# Reading a nanobody interface on a NifU C-terminal domain

Two arginines stand side by side on a helix of the target, giving this site a strong positive patch beside a greasy groove. The target is the C-terminal domain-containing protein of the bacterial NIF system, NifU, which takes part in iron-sulfur cluster assembly. The binder is a nanobody, a single antibody domain that reaches its target through three loops, CDR1, CDR2 and CDR3.

Target sequence: MRRKINAVLDEIRPYLQSDGGDVTLVDYVDGEVKVRLIGACSGCPSSTATLKNGIERRLKEALPEVEIVTSV

Starting nanobody sequence: QVQLQESGGGLVQAGGSLRLSCAASGHTISRLTIGWFRQAPGKEREFVGAINLRRGTISYADSVKDRFTISRDNAKNTVYLEMNNLKPEDTAVYYCAADIFATDRYGRESAYDYWGQGTQVTVSS

Predicted starting complex, target first:
Amino acid sequence: MRRKINAVLDEIRPYLQSDGGDVTLVDYVDGEVKVRLIGACSGCPSSTATLKNGIERRLKEALPEVEIVTSV
Amino acid sequence: QVQLQESGGGLVQAGGSLRLSCAASGHTISRLTIGWFRQAPGKEREFVGAINLRRGTISYADSVKDRFTISRDNAKNTVYLEMNNLKPEDTAVYYCAADIFATDRYGRESAYDYWGQGTQVTVSS
Repeated sequence: MRRKINAVLDEIRPYLQSDGGDVTLVDYVDGEVKVRLIGACSGCPSSTATLKNGIERRLKEALPEVEIVTSV
Repeated sequence: QVQLQESGGGLVQAGGSLRLSCAASGHTISRLTIGWFRQAPGKEREFVGAINLRRGTISYADSVKDRFTISRDNAKNTVYLEMNNLKPEDTAVYYCAADIFATDRYGRESAYDYWGQGTQVTVSS
């Protein structure tokens, strides 16, 4: 499961990194994916909540077992 | 959250022109990709074009490449689709969409996190 989650995150990780940010998988338990968002930027158009929701939508589309994504 | 609203649709004769607007609220468009898609009755939604506002890159579908132009007004938080030399085949509901990660997956609907409600364009012969 973690390998599949990281494959999805890898599609967006370079774009986060180009803004000085990053995303890491912290844990996966019972449909909940925990991610760490690093470098949420001042003046960035996207809030942490917006980024989390975009990650969640992409994970749910690729991996139906995913029920929720939380940011730690 | 990003909210998108299309406007500028309507009825136009073949050979005519229209300019669609995609107004964003809730976030600035400056680091997003904004894509345009369209769906004709009974057909699948298809890619029209996109602007990557972070990189300044614009991409068009081959079918519209010489007739449509995408532009932006950052002060109004708005992207435009200028459609010239319109044909009846361009009749569709036009949608704008936002990719919050500004990826280079312009023609992939799954890359877009937020979608507008659509605006109807009808081109009469």

Residues are counted straight along each chain, not by an antibody scheme. All structures and outcomes here are computed by a model; none has been measured.

The arginines are the target's R57 and R58. In the starting model, the binder's D113 forms salt bridges with both, and its D99 forms one with R58. Nearby, the binder's F101 lies against the target's I12, L16, L51, G54 and R58. At the other end, the binder's R31 and R54 pair with the target's D19, while H27 and T28 touch P45. Each round below edits the working design, meaning the best design so far.

## R31L and S110Q

Could you be kind and say whether, after R31L and S110Q, the binder attaches to the target better than before?

Result: No, it is predicted to attach about as before, and the working design stays as it was. R31, in CDR1, makes a salt bridge with the target's D19 and touches P45. L31 gives up the charge and rests on C44 and P45 instead. In CDR3, S110 bonds to R57 through its own backbone, and Q110 keeps that bond. This may be why the side chain there can change freely. H27 loses its contacts with P45, while F101 gains I55.

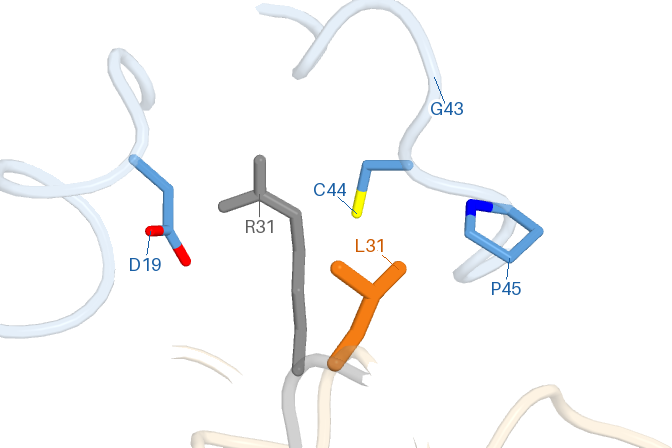
Close-up of R31L, with the old side chain gray, the new one orange and the target's D19, G43, C44 and P45 blue. Throughout, dashed lines are the polar contacts of just the one model drawn; some don't hold up in repeat predictions, and the text doesn't count them.

## L32P and F101T

Predict the outcome of L32P and F101T on complex formation with the target.

Result: Complex formation is predicted to be disfavoured, so the edits are dropped. L32, in CDR1, has no lasting contact with the target. F101, in CDR3, covers I12, L16, L51, G54 and R58. The model finds no reliable placement for the edited binder, so its new contacts cannot be read. Threonine is smaller and more polar than phenylalanine, and probably fills a greasy surface poorly, but the round does not separate the two edits.

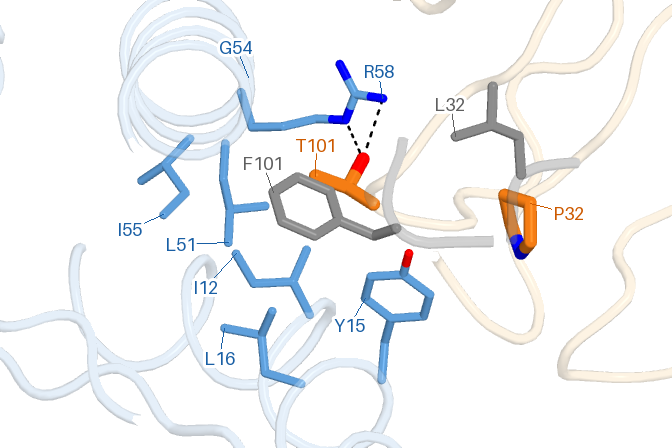
Close-up of F101T and L32P, with the target's I12, Y15, L16, L51, G54, I55 and R58 drawn.

## R31L and S110N

What do R31L and S110N do to the binder's affinity for the target?

Result: Nothing meaningful; predicted affinity holds steady, and the working design is unchanged. L31 again loses the salt bridge with D19 and keeps its contact with P45. N110 keeps the backbone hydrogen bond to R57, as expected of a bond that does not use the side chain. H27 loses its hydrogen bond to the backbone of P45, with no clear cost overall.

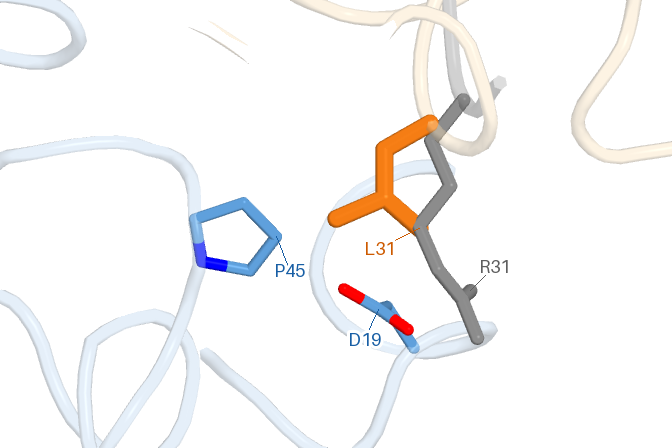
Close-up of R31L, with the target's D19 and P45 drawn.

## F101R and D113Y

Could you be kind and say whether, after F101R and D113Y, the binder attaches to the target better than before?

Result: No, it is predicted to attach less well, and the working design stands. Both residues are in CDR3. F101 covers the greasy patch and also touches R58, while D113 forms salt bridges with R57 and R58. The edited binder gets no dependable pose. One likely problem is charge: the pair of edits adds a positive side chain and removes a negative one near two target arginines. Which edit matters more is not resolved.

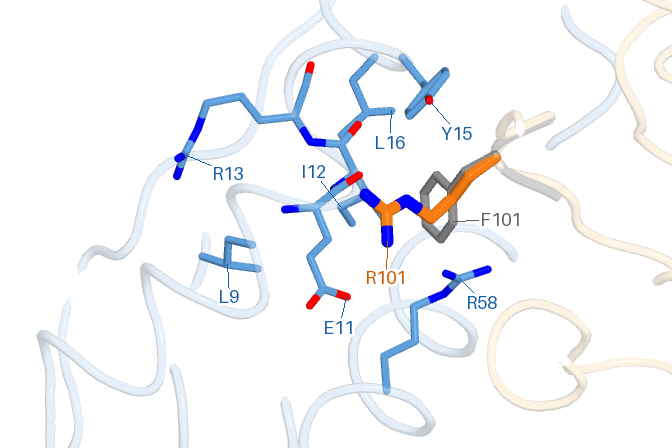
Close-up of F101R, the variant laid onto the earlier design's pose, with the target's L9, E11, I12, R13, Y15, L16 and R58 drawn.

## L32Y and D113A

Predict the outcome of L32Y and D113A on complex formation with the target.

Result: Complex formation is predicted to be disfavoured, and neither edit is kept. L32 has no steady partner on the target, whereas D113 bridges to R57 and R58. Alanine has no charge to offer those arginines, which plausibly hurts. Y32 may contribute too, since the edits come together and the model gives no trustworthy pose to inspect.

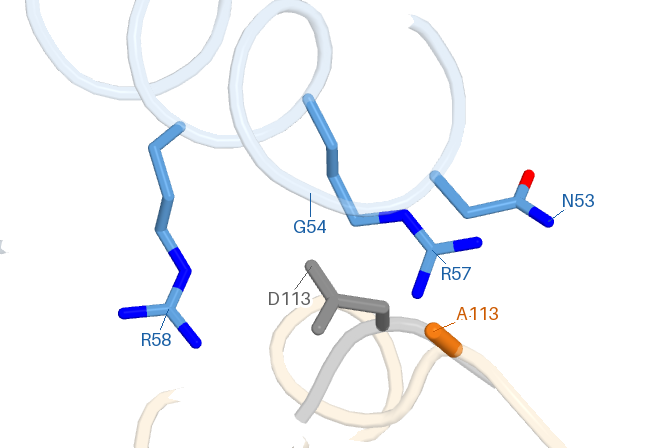
Close-up of D113A, with the target's N53, G54, R57 and R58 drawn.

## L32F and R54Q

What do L32F and R54Q do to the binder's affinity for the target?

Result: Nothing meaningful, by prediction, and the working design carries on. R54, in CDR2, bonds to S18 and its backbone and forms a salt bridge with D19. Q54 has no charge and only grazes D19. F32, like L32, finds no lasting contact. H27 now touches T50, a small gain. The model seems able to spare R54's bonds here, though the contacts do not show what makes up for them.

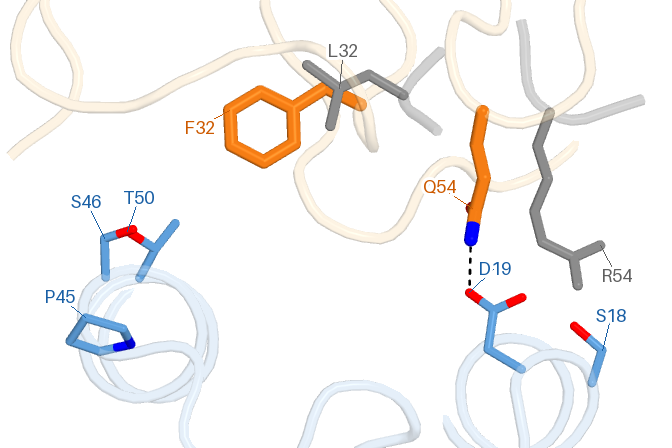
Close-up of R54Q and L32F, with the target's S18, D19, P45, S46 and T50 drawn.

## R31K and D104T

Could you be kind and say whether, after R31K and D104T, the binder attaches to the target better than before?

Result: No, about as before in the model's estimate, so nothing is carried forward. K31 keeps both the salt bridge with D19 and the contact with P45, as its matching positive charge would suggest. D104, in CDR3, bonds to Y15 through both its backbone and its side chain. T104 holds neither bond steadily, yet the prediction does not fall.

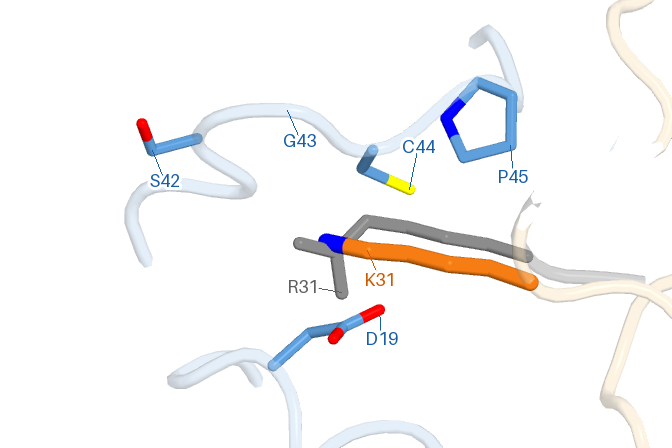
Close-up of R31K, with the target's D19, S42, G43, C44 and P45 drawn.

## R54K and Y114E

Predict the outcome of R54K and Y114E on complex formation with the target.

Result: The edits are predicted to leave complex formation unaffected, and the working design remains. K54 keeps the positive charge, the salt bridge with D19 and a hydrogen bond to S18, and it adds one to the backbone of Y15. Y114, late in CDR3, only brushes T50 and N53, and E114 has no steady contact at all. With so little touching at 114 to begin with, there may be little to lose.

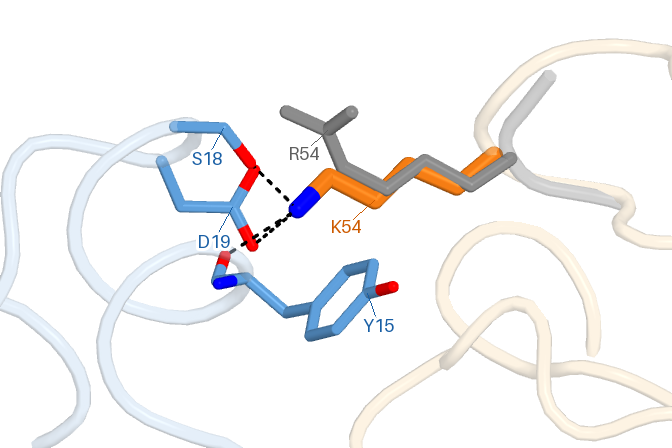
Close-up of R54K, with the target's Y15, S18 and D19 drawn.

## R31P and S110G

What do R31P and S110G do to the binder's affinity for the target?

Result: Nothing meaningful; affinity is predicted to hold steady, and the edits are set aside. P31 keeps the contact with P45 but cannot form the salt bridge with D19. G110 has no side chain, yet the backbone bond to R57 survives. H27 loses its bond to the backbone of P45, and R54 loses its bond to S18. Once more, the lost contacts at this edge bring no clear predicted penalty.

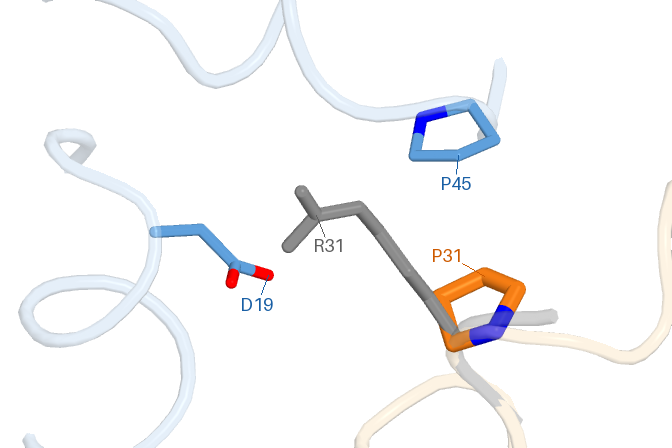
Close-up of R31P, with the target's D19 and P45 drawn.

## D99A and Y114S

Could you be kind and say whether, after D99A and Y114S, the binder attaches to the target better than before?

Result: No, it is predicted to attach less well, and the working design is kept. D99, at the start of CDR3, forms a salt bridge with R58; Y114 only skims T50 and N53. The model settles on no convincing pose for the edited binder. Losing the negative charge that faces R58 is a reasonable suspect, but the round does not isolate it from Y114S.

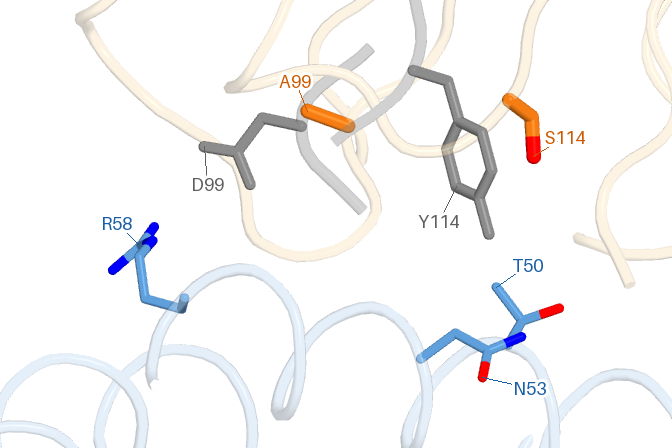
Close-up of D99A and Y114S, with the target's T50, N53 and R58 drawn.

## T28P and R105G

Predict the outcome of T28P and R105G on complex formation with the target.

Result: Complex formation is predicted to be unaffected, and the working design does not change. T28, in CDR1, lies against P45, and P28 does the same. R105, in CDR3, has no steady contact in this design, and neither does G105. The contacts before and after match, which fits the flat outcome.

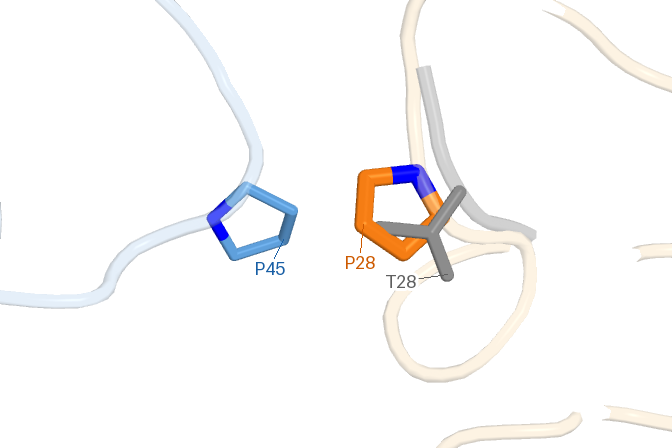
Close-up of T28P, with the target's P45 drawn.

## F101L and T103L

What do F101L and T103L do to the binder's affinity for the target?

Result: They lower it, by prediction, and the working design stays. F101 covers I12, L16, L51, G54 and R58, while T103 rests on Y15. Leucine is greasy but smaller than phenylalanine and not aromatic, so L101 may cover the patch less fully. No reliable pose is available to check this, and T103L could share the blame.

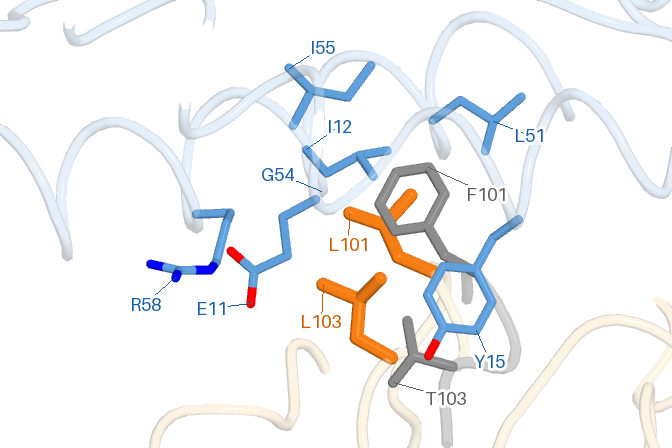
Close-up of F101L and T103L, with the target's E11, I12, Y15, L51, G54, I55 and R58 drawn.

## R31H and R55T

Could you be kind and say whether, after R31H and R55T, the binder attaches to the target better than before?

Result: Yes, it is predicted to attach better, and both edits enter the working design. H31 keeps the contact with P45 but not the salt bridge with D19. R55, in CDR2, only grazes Y15, and T55 has no steady contact. F101 gains I55. These changes do not really explain the improvement, since more contact is lost at the edited positions than gained, and the two edits are not tested apart.

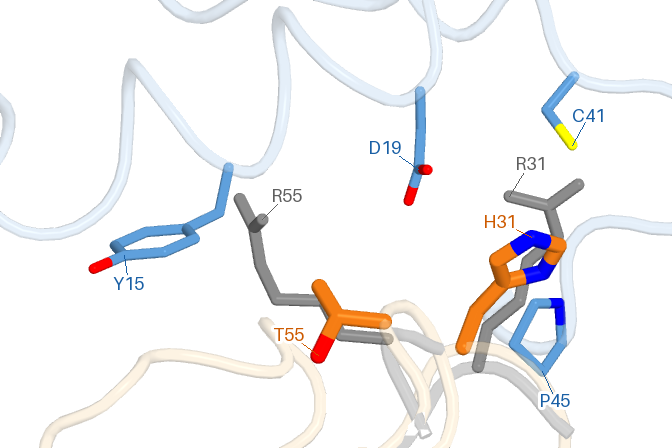
Close-up of R31H and R55T, with the target's Y15, D19, C41 and P45 drawn.

## D104W and A111W

Predict the outcome of D104W and A111W on complex formation with the target.

Result: Complex formation is predicted to be strongly disfavoured, and the working design keeps D104 and A111. D104 bonds to Y15, and A111 bonds to R58 through its own backbone. Tryptophan is far bulkier than either residue, so crowding is a fair guess. The model offers no sound pose to confirm it or to say which tryptophan does more harm.

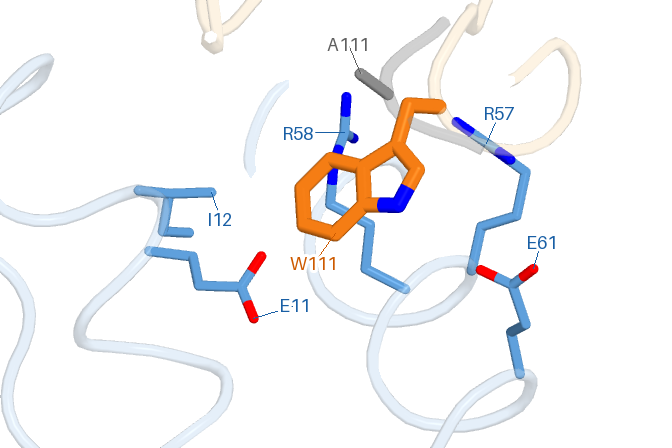
Close-up of A111W, with the target's E11, I12, R57, R58 and E61 drawn.

## T28N and F101Y

What do T28N and F101Y do to the binder's affinity for the target?

Result: They lower it a great deal, by prediction, so neither is adopted. T28 touches P45. F101 now covers I12, L16, L51, G54, I55 and R58. Tyrosine keeps the aromatic ring but adds a polar hydroxyl, which may sit badly against a mostly greasy patch. The pose is unreliable, and the part played by N28 is unknown.

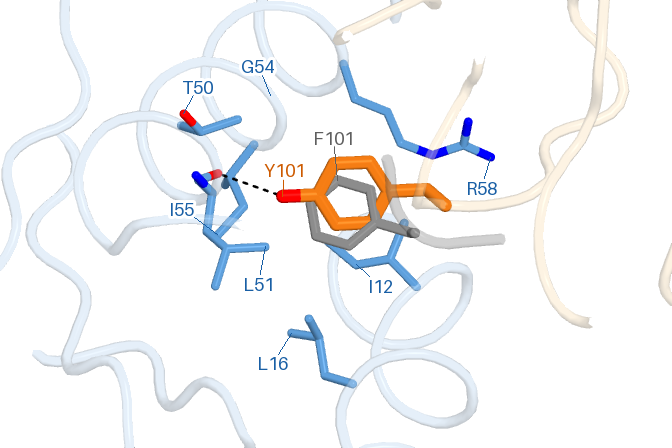
Close-up of F101Y, with the target's I12, L16, T50, L51, G54, I55 and R58 drawn.

## D104N and A111D

Could you be kind and say whether, after D104N and A111D, the binder attaches to the target better than before?

Result: Yes, the model predicts better attachment, and both edits join the working design. N104 keeps the hydrogen bond to Y15 and also rests against it. D111 keeps the backbone bond to R58 and adds a salt bridge with it, though it also sits near the like-charged E11. Elsewhere, R105 bonds to the backbone of E11 and R108 forms a salt bridge with E11. The added opposite-charge pairs probably help, but credit belongs to the pair of edits.

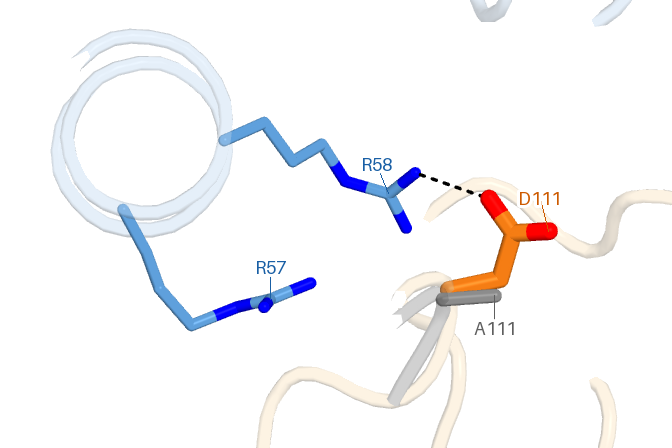
Close-up of A111D, with the target's R57 and R58 drawn.

## H31K and R54S

Predict the outcome of H31K and R54S on complex formation with the target.

Result: Complex formation is predicted to be strongly disfavoured, and the working design holds. H31 is now modelled with a hydrogen bond to D19 and a contact with C44, while R54 only lightly touches Y15, S18 and D19. Such modest contacts do not explain so large a fall. Lysine at 31 and an uncharged residue at 54 were each tolerated earlier, in other pairings, and no dependable pose shows what differs here.

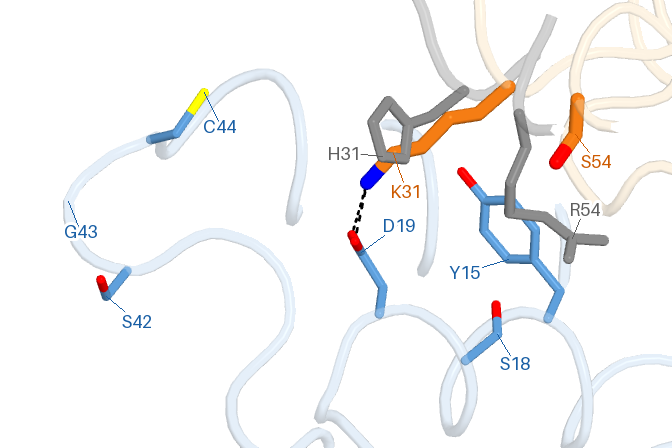
Close-up of H31K and R54S, with the target's Y15, S18, D19, S42, G43 and C44 drawn.

## S110R and Y114W

What do S110R and Y114W do to the binder's affinity for the target?

Result: They raise it, by prediction, and both are carried forward. R110 keeps the backbone bond to R57 and adds a salt bridge with E11. W114 lies firmly against T50, where Y114 only brushed it. R54 also gains contact with Y15. A positive side chain meeting E11 is a plausible source of gain, as is the larger ring at 114; the round does not divide the credit.

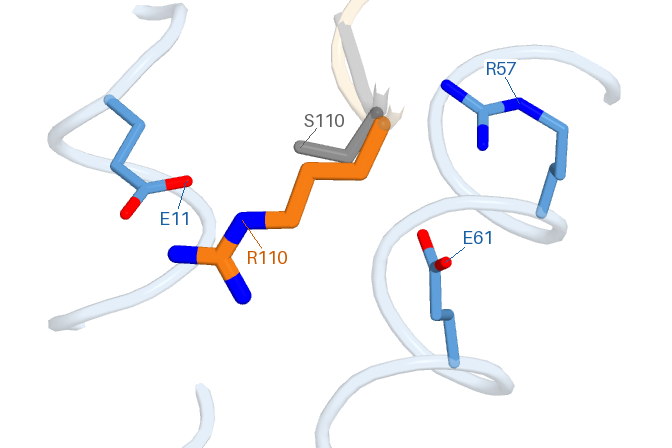
Close-up of S110R, with the target's E11, R57 and E61 drawn.

## T103S and D111G

Could you be kind and say whether, after T103S and D111G, the binder attaches to the target better than before?

Result: No, it is predicted to attach far less well, and the working design stays as it is. T103 rests on Y15, and D111 has both a backbone bond and a salt bridge to R58. G111 cannot supply that charge, a likely loss. Yet alanine, also uncharged, served at 111 in earlier working designs, so charge alone may not account for the size of the fall. The pose is unreliable, and T103S may contribute.

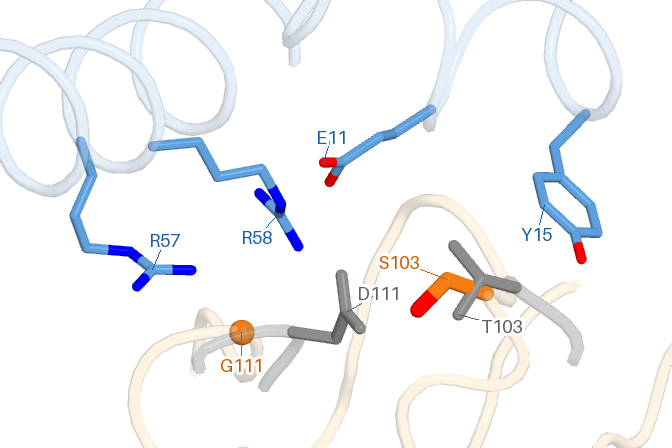
Close-up of D111G and T103S, with the target's E11, Y15, R57 and R58 drawn.

## The final design

The best design overall is the working design after S110R and Y114W. It carries R31H, R55T, D104N, A111D, S110R and Y114W, and is predicted to bind far better than the start. The model is moderately confident in its interface.

Final nanobody sequence: QVQLQESGGGLVQAGGSLRLSCAASGHTISHLTIGWFRQAPGKEREFVGAINLRTGTISYADSVKDRFTISRDNAKNTVYLEMNNLKPEDTAVYYCAADIFATNRYGRERDYDWWGQGTQVTVSS

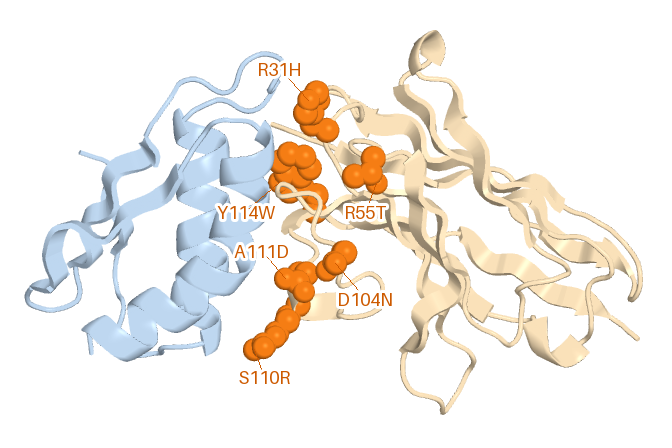
The whole final complex, with the target pale blue, the binder pale orange and the side chains that differ from the start shown as orange spheres.

## What does this target want from a binder?

The predictions favor a large, purely greasy aromatic side chain at binder position 101, over the target's I12, L16, L51, G54 and I55. Threonine, arginine, leucine and tyrosine all do worse there, though each arrives with a second edit.

Around that center, the predictions favor matching charge. Acids at 99, 111 and 113 face R57 and R58; every round that removes one does worse, again with a partner edit. Arginines at 108 and 110 suit E11. Position 110 also accepts glutamine, asparagine and glycine without clear loss, since its bond to R57 comes from the backbone.

Beside Y15, asparagine at 104 appears in a winning pair and threonine is tolerated. Tryptophans at 104 and 111 together are best avoided. At 114, tryptophan against T50 is part of another improvement.

The edge near D19 and P45 is more forgiving but less well explained. Position 31 takes leucine, lysine or proline with little change, and histidine appears in a winning pair. Position 54 tolerates lysine or glutamine, but serine there together with lysine at 31 is strongly disfavoured. At 28, proline keeps the contact with P45 as well as threonine does.

In short, the predictions favor keeping F101 and the acids facing the arginines, then seeking gains in positive charge toward E11 and broader contact around Y15 and T50.